# Nanobody substitutions against bacterial 2-amino-4-hydroxy-6-hydroxymethyldihydropteridine pyrophosphokinase

Target sequence: MHTVYLSLGSNIGNRKRAMREAIEKIGKEIGPVIRQSSLLETAPWGFESPNMFLNACVCVETDLPPRRLLDATQRIERDMGRLSKSTDGQYHDRIIDIDILLYDAVKVNEPDLQIPHPLMYERDFVMTPLQEVLVEK

Starting nanobody, numbered sequentially along the chain: QVKLEESGGGLVQAGRSLRLSCAASEHLDNLLVMGWFRQAPGKERESVAVIVIVVGVTSYADSVKGRFTISRDNAKKTLYLQMNSLKPEDTAVYYCAAWDGRNGGRPSWGQGTQVTVSS

The predicted pose of the binder on its target:
């Protein structure tokens, strides 16, 4: 059993419903969600869009090793993000984006899997929700 | 479980500076996250500053951004909080916390150090 922290973002459609659905799928496919941040609304980062993001972080317990955890998050994204595929694969607004921030005290540095996640360097939209789930209330 | 000991608190006039220290019982590179939290009387404990150790990323509460700086000295196994331009509303017990990736995602806490800012 491992403690992992996932960042979630949504900026298309009913963003609150996407967040709830993603968290439910995480609970079913990855493991129990033991803490969840509030939702933070932010401007898009890394591309131009009139659509604001909702961002959150969850603390999850899982038996999945890091590579299998990545596969699971990507599967959830694909299952929920079918619309983004139909727009030719360019970087777009997303129904849901799920990133692995931290996995216990483990470091992973592979071309397609980096833990701790590089997005933690970039913007408060990752760190602010993460702070909420680091401490039990 | 890592043991933490805060020091450097005290009484200080508004506008002045104070530096808090948190000595850890093990190398900081063995820890995932460290941070400073504070609790004023009758209020919930709140985050002040957090650092993800392995990547060096920091985050600050809006109320302290630009005034407080979290830093570390690995050789001394010590985390610091530099507090500049102190205000009376910064008065609180300040706690150091560390996450080592064990203990079910729960931090280890220090016992706290009192900071009192007079006008």
């Amino acid at each position: 059993m491992h403690t992992v922290y996932l960042s979630l973002g949504s900026n298309i459609g009913n963003r609150k419903r996407a967040m709830r659905e993603a968290i439910e799928k995480i609970g079913k496919e990855i493991g129990p969600v033991i803490r969840q941040s509030s939702l933070l609304e932010t401007a898009p980062w890394g591309f131009e869009s009139p659509n604001m993001f909702l961002n959150a972080c969850v603390c999850v317990e899982t038996d999945l090793p890091p590579r299998r955890l990545l596969d699971a998050t990507q599967r959830i994204e694909r299952d929920m993000g079918r619309l983004s595929k139909s727009t030719d694969g360019q970087y777009h607004d997303r129904i849901i984006d799920i990133d692995i921030l931290l996995y216990d005290a483990v470091k992973v540095n592979e071309p397609d899997l980096q833990i701790p996640h590089p997005l933690m360097y970039e913007r408060d939209f990752v760190m602010t929700p993460l702070q909420e789930v680091l401490v039990e209330k | 479980q890592v043991k933490l000991e805060e020091s450097g608190g005290g009484l200080v006039q508004a506008g002045r500076s104070l530096r808090l220290s948190c000595a850890a019982s093990e190398h900081l590179d063995n820890l995932l996250v460290m941070g400073w939290f504070r609790q004023a009387p009758g209020k919930e404990r709140e985050s002040v500053a957090v650092i993800v150790i392995v990547v060096g990323v920091t985050s600050y509460a809006d109320s302290v951004k630009g005034r407080f700086t979290i830093s570390r000295d690995n050789a001394k196994k010590t985390l610091y909080l530099q507090m500049n331009s102190l205000k009376p509303e910064d008065t609180a017990v300040y706690y150091c916390a560390a996450w080592d990736g064990r203990n079910g995602g729960r931090p280890s806490w220090g016992q706290g150090t009192q900071v009192t800012v007079s006008s």

All structures here are predicted, and every judgement about binding is computed from their interfaces rather than measured.

## CDR1 and CDR3

The first mutant carries Leu32→Ala in the binder's CDR1, and the predicted effect is strongly positive. Leucine lies against the target's Leu102 and Asp104, whereas alanine touches neighbouring Ala105 instead. A methyl group probably fits this strand and loop more comfortably than a bulky hydrophobic side chain beside an aspartate. This mutant becomes the template, the best design so far, on which substitutions are made until another improves on it.

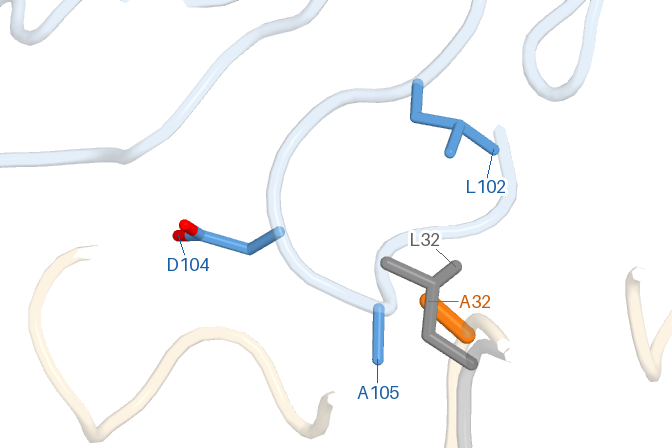
Leu32→Ala, with the old side chain in gray, the new one in orange and target residues Leu102, Asp104 and Ala105 in blue. The close-ups each come from a single predicted structure, whose polar contacts are dashed; a bond that most other predictions lack is treated as absent in the text.

Gly101→Val, in CDR3, gives a predicted loss. Glycine only grazes the target's Asp104, while valine contacts target Gln131 and Val135 and makes a backbone hydrogen bond to Gln131. These contacts belong to a different docking arrangement, which suggests that the original one does not easily accommodate a branched residue here. Glycine stays.

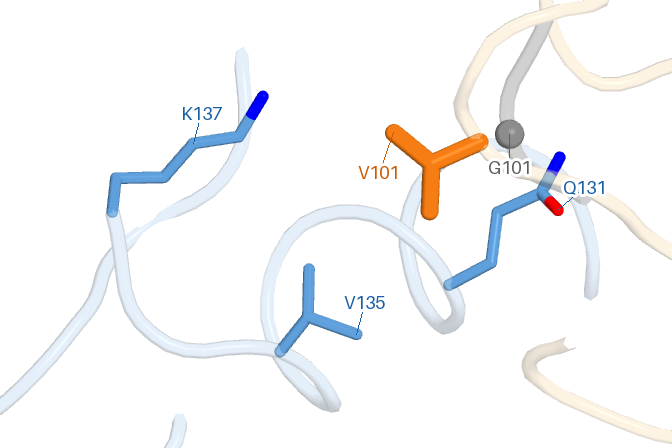
Gly101→Val near target Gln131, Val135 and Lys137, with the old binder superimposed on the new pose.

With Trp99→Ile, also in CDR3, the nanobody is much less likely to bind, by the model. Tryptophan rests on the target's Leu134 and Val135, at the end of a helix, and hydrogen-bonds to the Leu134 backbone. Isoleucine touches target Tyr5 and Leu134, but its side chain has no hydrogen-bond donor. The binder's Val33 also loses Leu134 and its Trp109 loses Val135, and a new backbone hydrogen bond from binder Gly105 to Tyr5 evidently does not compensate.

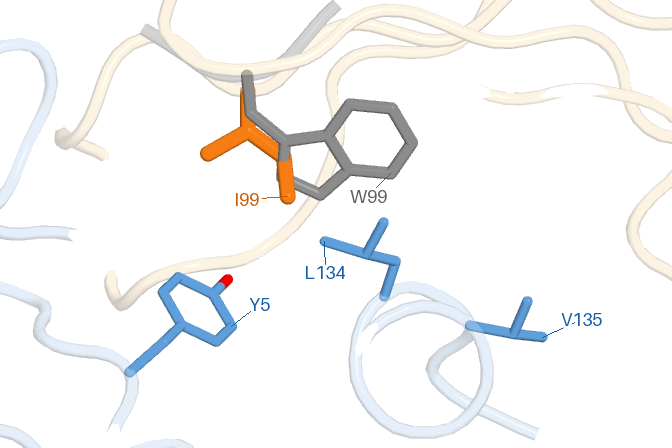
Trp99→Ile beside target Tyr5, Leu134 and Val135.

Further along CDR3, Pro107→Val has a negative predicted effect. Proline only brushes the target's Leu134 and Val135; valine makes no lasting contact, and the binder docks differently. So little direct contact hardly explains the loss, but the proline ring may help to hold the loop in shape.

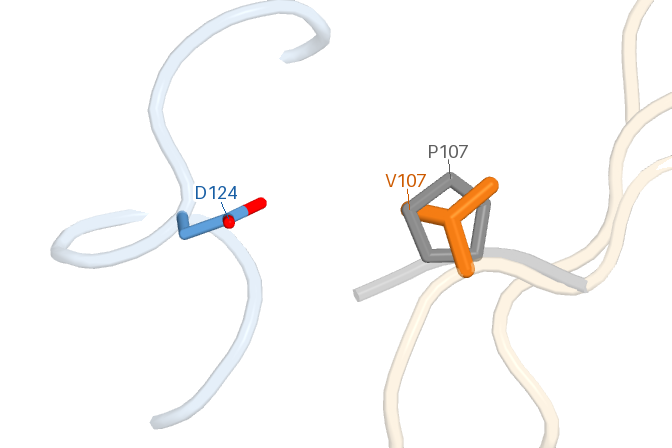
Pro107→Val with target Asp124, the old binder overlaid on the new pose.

## CDR2 and CDR1

Val52→Leu, in CDR2, leaves predicted binding about the same. Valine touches the target's helical Met120 and Met127, and leucine keeps Met127 while exchanging Met120 for Tyr121. Nearby, binder Val57 loses Met120 and binder Ser59 loses Met127. This hydrophobic surface seems to accept either aliphatic residue with some rearrangement, and the template keeps valine.

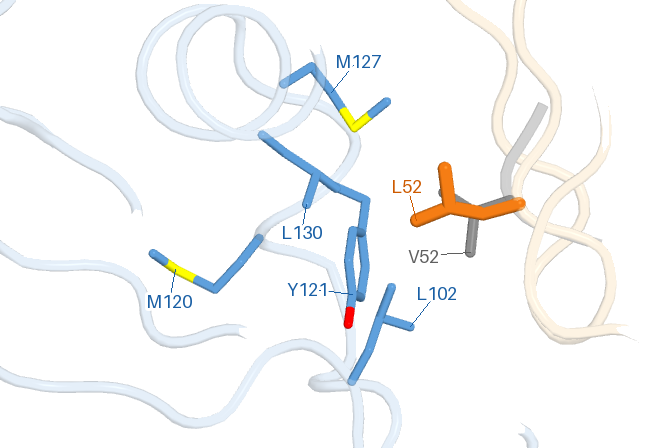
Val52→Leu among target Leu102, Met120, Tyr121, Met127 and Leu130.

The predicted effect of Asp29→Glu in CDR1 is neutral. Neither residue holds a consistent contact with the target, so lengthening the side chain while keeping its charge has little to act on. The substitution is not carried forward.

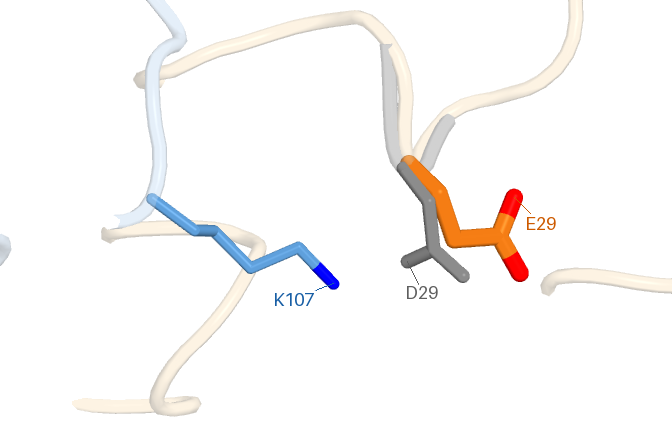
Asp29→Glu, shown with target Lys107.

## Around the target's C-terminal end and adjacent strands

Trp99→Val in CDR3 brings a large predicted loss. The small side chain scarcely reaches the target's Tyr5 and Leu134, giving up tryptophan's packing against Leu134 and Val135 along with its hydrogen bond to the Leu134 backbone. As with isoleucine, being hydrophobic appears insufficient without the reach and polar NH of the indole ring.

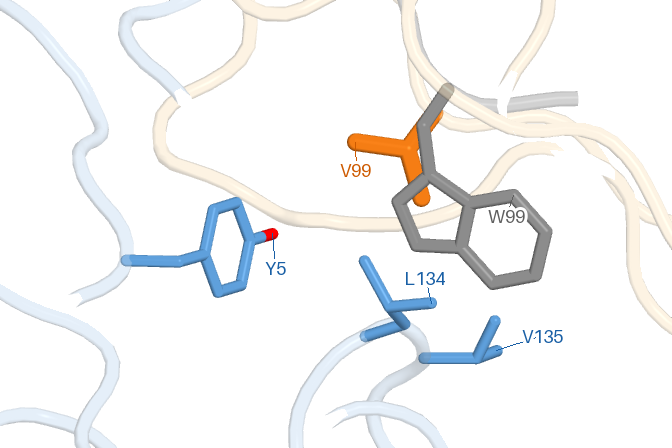
Trp99→Val beside target Tyr5, Leu134 and Val135.

The CDR1 mutant Val33→Tyr is far less likely to bind, by the model. Valine simply touches the target's Leu134. Tyrosine keeps that contact, adds target Leu102 and hydrogen-bonds to the Leu134 backbone, while binder Val50 also reaches Leu134. These added contacts do not explain the loss, though the ring may be too bulky for a spot that binder Trp99 also uses.

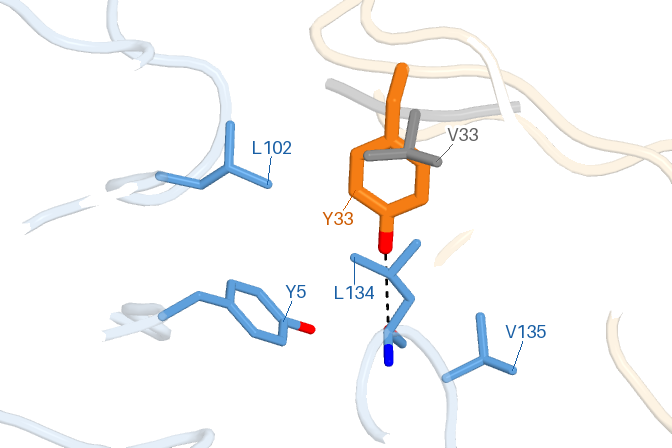
Val33→Tyr with target Tyr5, Leu102, Leu134 and Val135.

For Arg106→Trp in CDR3, the predicted effect is strongly negative. Arginine forms a salt bridge with the target's Glu136, which the uncharged tryptophan cannot replace; it makes only glancing contact with target Gln131. Binder Trp99 also loses its hydrogen bond and its packing against Leu134 and Val135. The charge pair may therefore help to seat CDR3 as a whole, or the new ring may displace the loop.

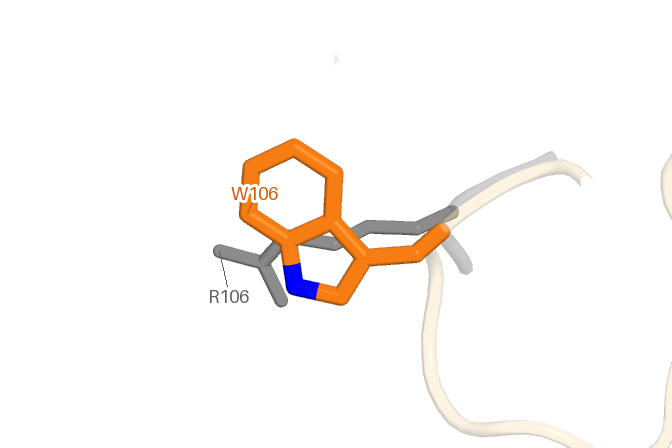
Arg106→Trp, with the old binder superimposed on the new pose and no target residue near enough to draw.

A large predicted loss also follows Gly105→Met, next door in CDR3. Glycine uses its backbone to hydrogen-bond with Thr3 and Arg35 on the target's strands. With methionine, the model cannot place the binder reliably, so there are no new contacts to interpret. Such a close backbone approach plausibly leaves little room for a side chain.

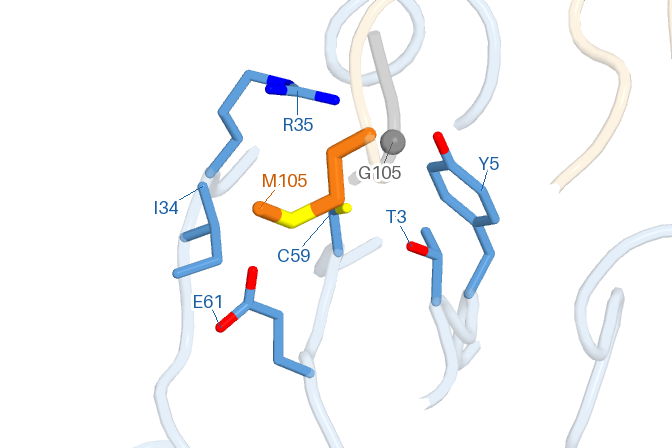
Gly105→Met with target Thr3, Tyr5, Ile34, Arg35, Cys59 and Glu61.

## The target's loops from Asp104 to Pro116

Ala32→Ile in CDR1 makes binding much less likely, by the model. Alanine sits against the target's Ala105, whereas the isoleucine mutant has no dependable docking arrangement. Since leucine also fares far worse than alanine, bulk is the likely difficulty. The template retains alanine.

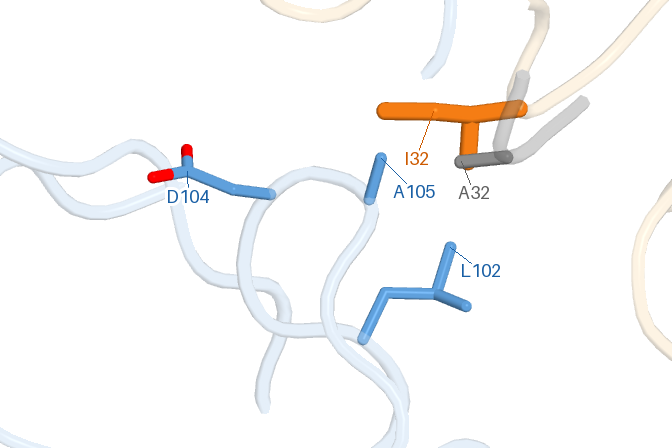
Ala32→Ile near target Leu102, Asp104 and Ala105.

Val54→Asp in CDR2 gives a predicted gain. Valine lies against the target's Lys107 and Pro116, and aspartate preserves both contacts while adding a salt bridge to Lys107. The benefit probably comes from offering the lysine a complementary charge in a side chain of similar size. This mutant becomes the template, now carrying Ala32 and Asp54.

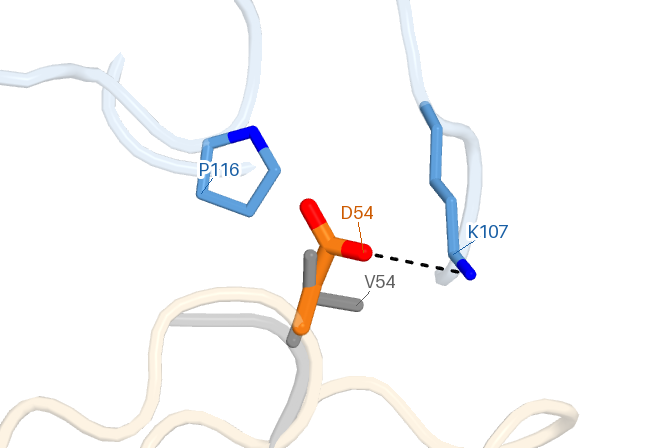
Val54→Asp beside target Lys107 and Pro116.

## CDR3 at the target's Leu134 and Thr3

Trp99→Met has a negative predicted effect. Methionine keeps tryptophan's contact with the target's Leu134 but loses the hydrogen bond to its backbone. The interface shifts around it: binder Ser47, Val50 and Pro107 gain packing against target Gln131, Leu134 and Val135, respectively. Meanwhile binder Val52 and Arg106 lose packing against target Pro116 and Glu136, and binder Gly101 loses its hydrogen bond to target Thr3. A flexible hydrophobic chain seems to replace only part of what the indole supplies, and tryptophan stays.

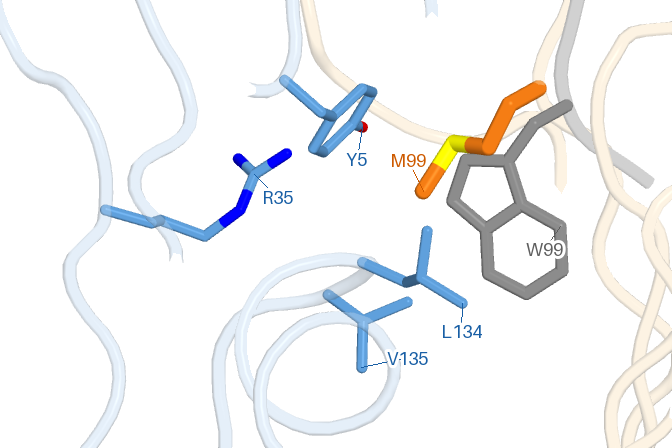
Trp99→Met with target Tyr5, Arg35, Leu134 and Val135.

Gly101→Lys produces a large predicted loss. In this template the glycine backbone hydrogen-bonds to the target's Thr3, and with lysine the binder's placement becomes uncertain. Taken with the valine mutant, this suggests that the loop needs glycine's small size or its backbone freedom.

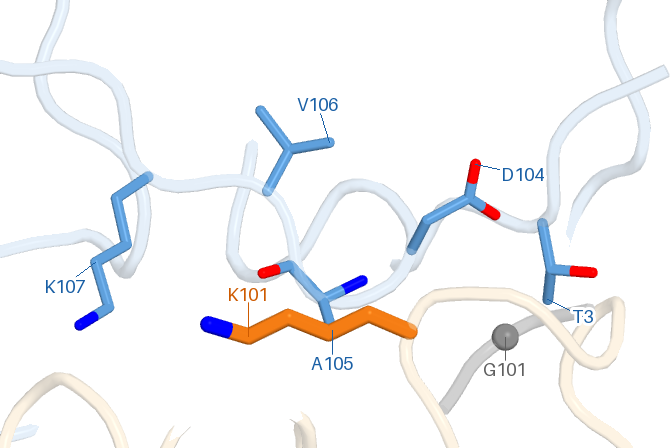
Gly101→Lys, with the mutant overlaid on the earlier design's pose near target Thr3, Asp104, Ala105, Val106 and Lys107.

## The target's helical face and neighbouring loop

Ser59→Lys in CDR2 makes no appreciable difference to predicted binding. Serine touches the target's Met127 and hydrogen-bonds to its Gln131. Lysine keeps Met127 but trades that bond for a salt bridge with target Asp124 and a hydrogen bond to target Thr128, while binder Val50 loses Gln131. The gains and losses appear to cancel, so a new salt bridge need not be an improvement. The template keeps serine.

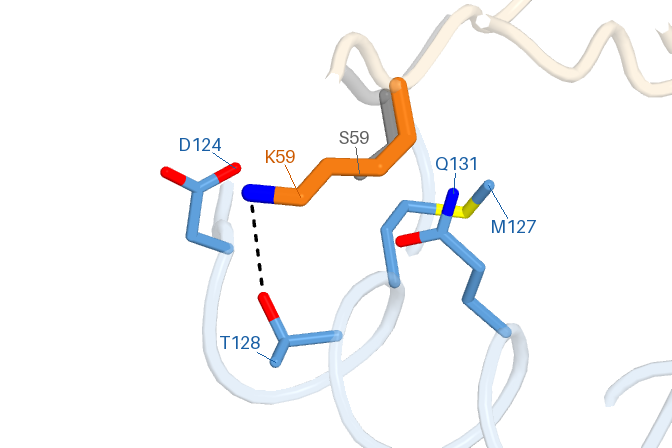
Ser59→Lys among target Asp124, Met127, Thr128 and Gln131.

With Ala32→Met in CDR1, the predicted effect is strongly negative. Alanine touches only the target's Ala105, while methionine also reaches its Tyr5, Leu102 and Asp104. The extra contact does not itself explain the loss, but leucine, isoleucine and methionine all fall well behind alanine. Because methionine is unbranched, size looks a better explanation than branching.

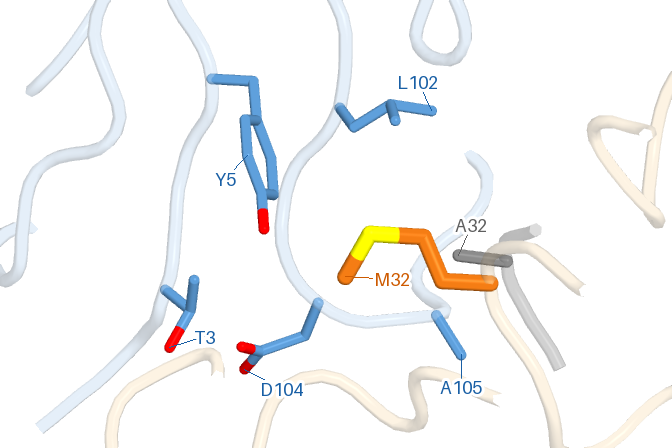
Ala32→Met with target Thr3, Tyr5, Leu102, Asp104 and Ala105.

The CDR2 mutant Val50→Trp is about as likely to bind as the template, by the model. Valine touches the target's Gln131, and tryptophan extends across its Met127, Leu130 and Leu134 as well. Binder Ser47, Val52 and Val57 gain packing against target Gln131, Tyr121 and Glu122, respectively. However, both of those valines lose target Met120, and binder Ser59 loses its hydrogen bond to Gln131. The ring seems to fit at the expense of existing interactions, and it is not kept.

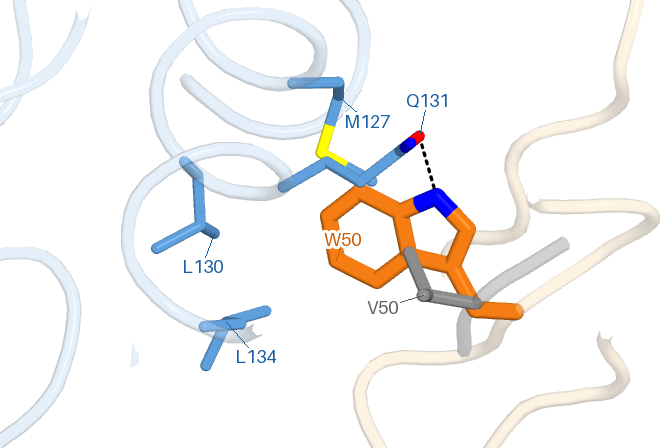
Val50→Trp against target Met127, Leu130, Gln131 and Leu134.

Gly101→Arg in CDR3 leads to a large predicted loss. Where glycine makes its backbone hydrogen bond to the target's Thr3, arginine leaves the model without a trustworthy arrangement of the complex. Uncharged valine is also unfavorable here, so the loss of glycine is a more consistent explanation than positive charge alone.

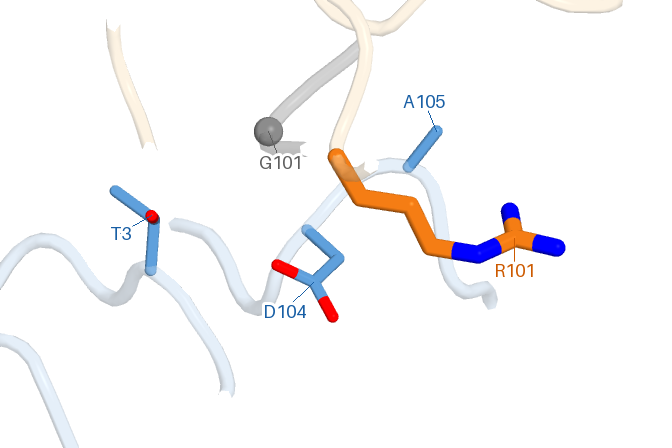
Gly101→Arg near target Thr3, Asp104 and Ala105.

## The whole interface

The best design overall combines Leu32→Ala and Val54→Asp. It shows a large predicted gain over the starting nanobody, and its interface is modelled with moderate confidence.

Its sequence is: QVKLEESGGGLVQAGRSLRLSCAASEHLDNLAVMGWFRQAPGKERESVAVIVIDVGVTSYADSVKGRFTISRDNAKKTLYLQMNSLKPEDTAVYYCAAWDGRNGGRPSWGQGTQVTVSS

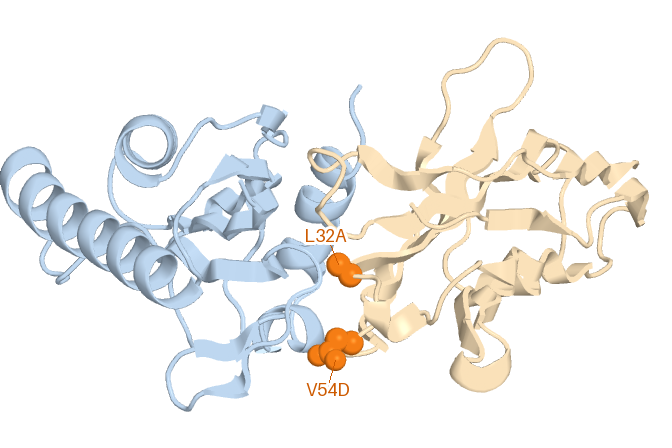
The whole final complex, with the target in pale blue, the binder in pale orange and the substituted side chains, Ala32 and Asp54, as orange spheres.

The predictions favor a binder whose CDR3 keeps Trp99 packed against and hydrogen-bonded to the target's Leu134, with Arg106 paired to target Glu136. They also favor glycine at binder positions 101 and 105, whose backbones bond to target Thr3 and, for Gly105, Arg35, and proline at 107, perhaps for loop shape. In CDR1, small side chains do best: alanine at 32 against target Ala105, and valine at 33 against target Leu134.

In CDR2, the predictions favor aspartate at 54 opposite the target's Lys107. Binder valines 52, 55 and 57 cover the hydrophobic surface formed by target Pro116, Met120, Tyr121 and Met127, although only position 52 is varied here. The binder tolerates Glu29, Trp50, Leu52 and Lys59 without predicted benefit. The substitutions to avoid are those that add bulk at 32 or 33, replace Gly101, Gly105 or Pro107, exchange Trp99 for a nonaromatic hydrophobic residue, or put a large neutral ring in place of Arg106.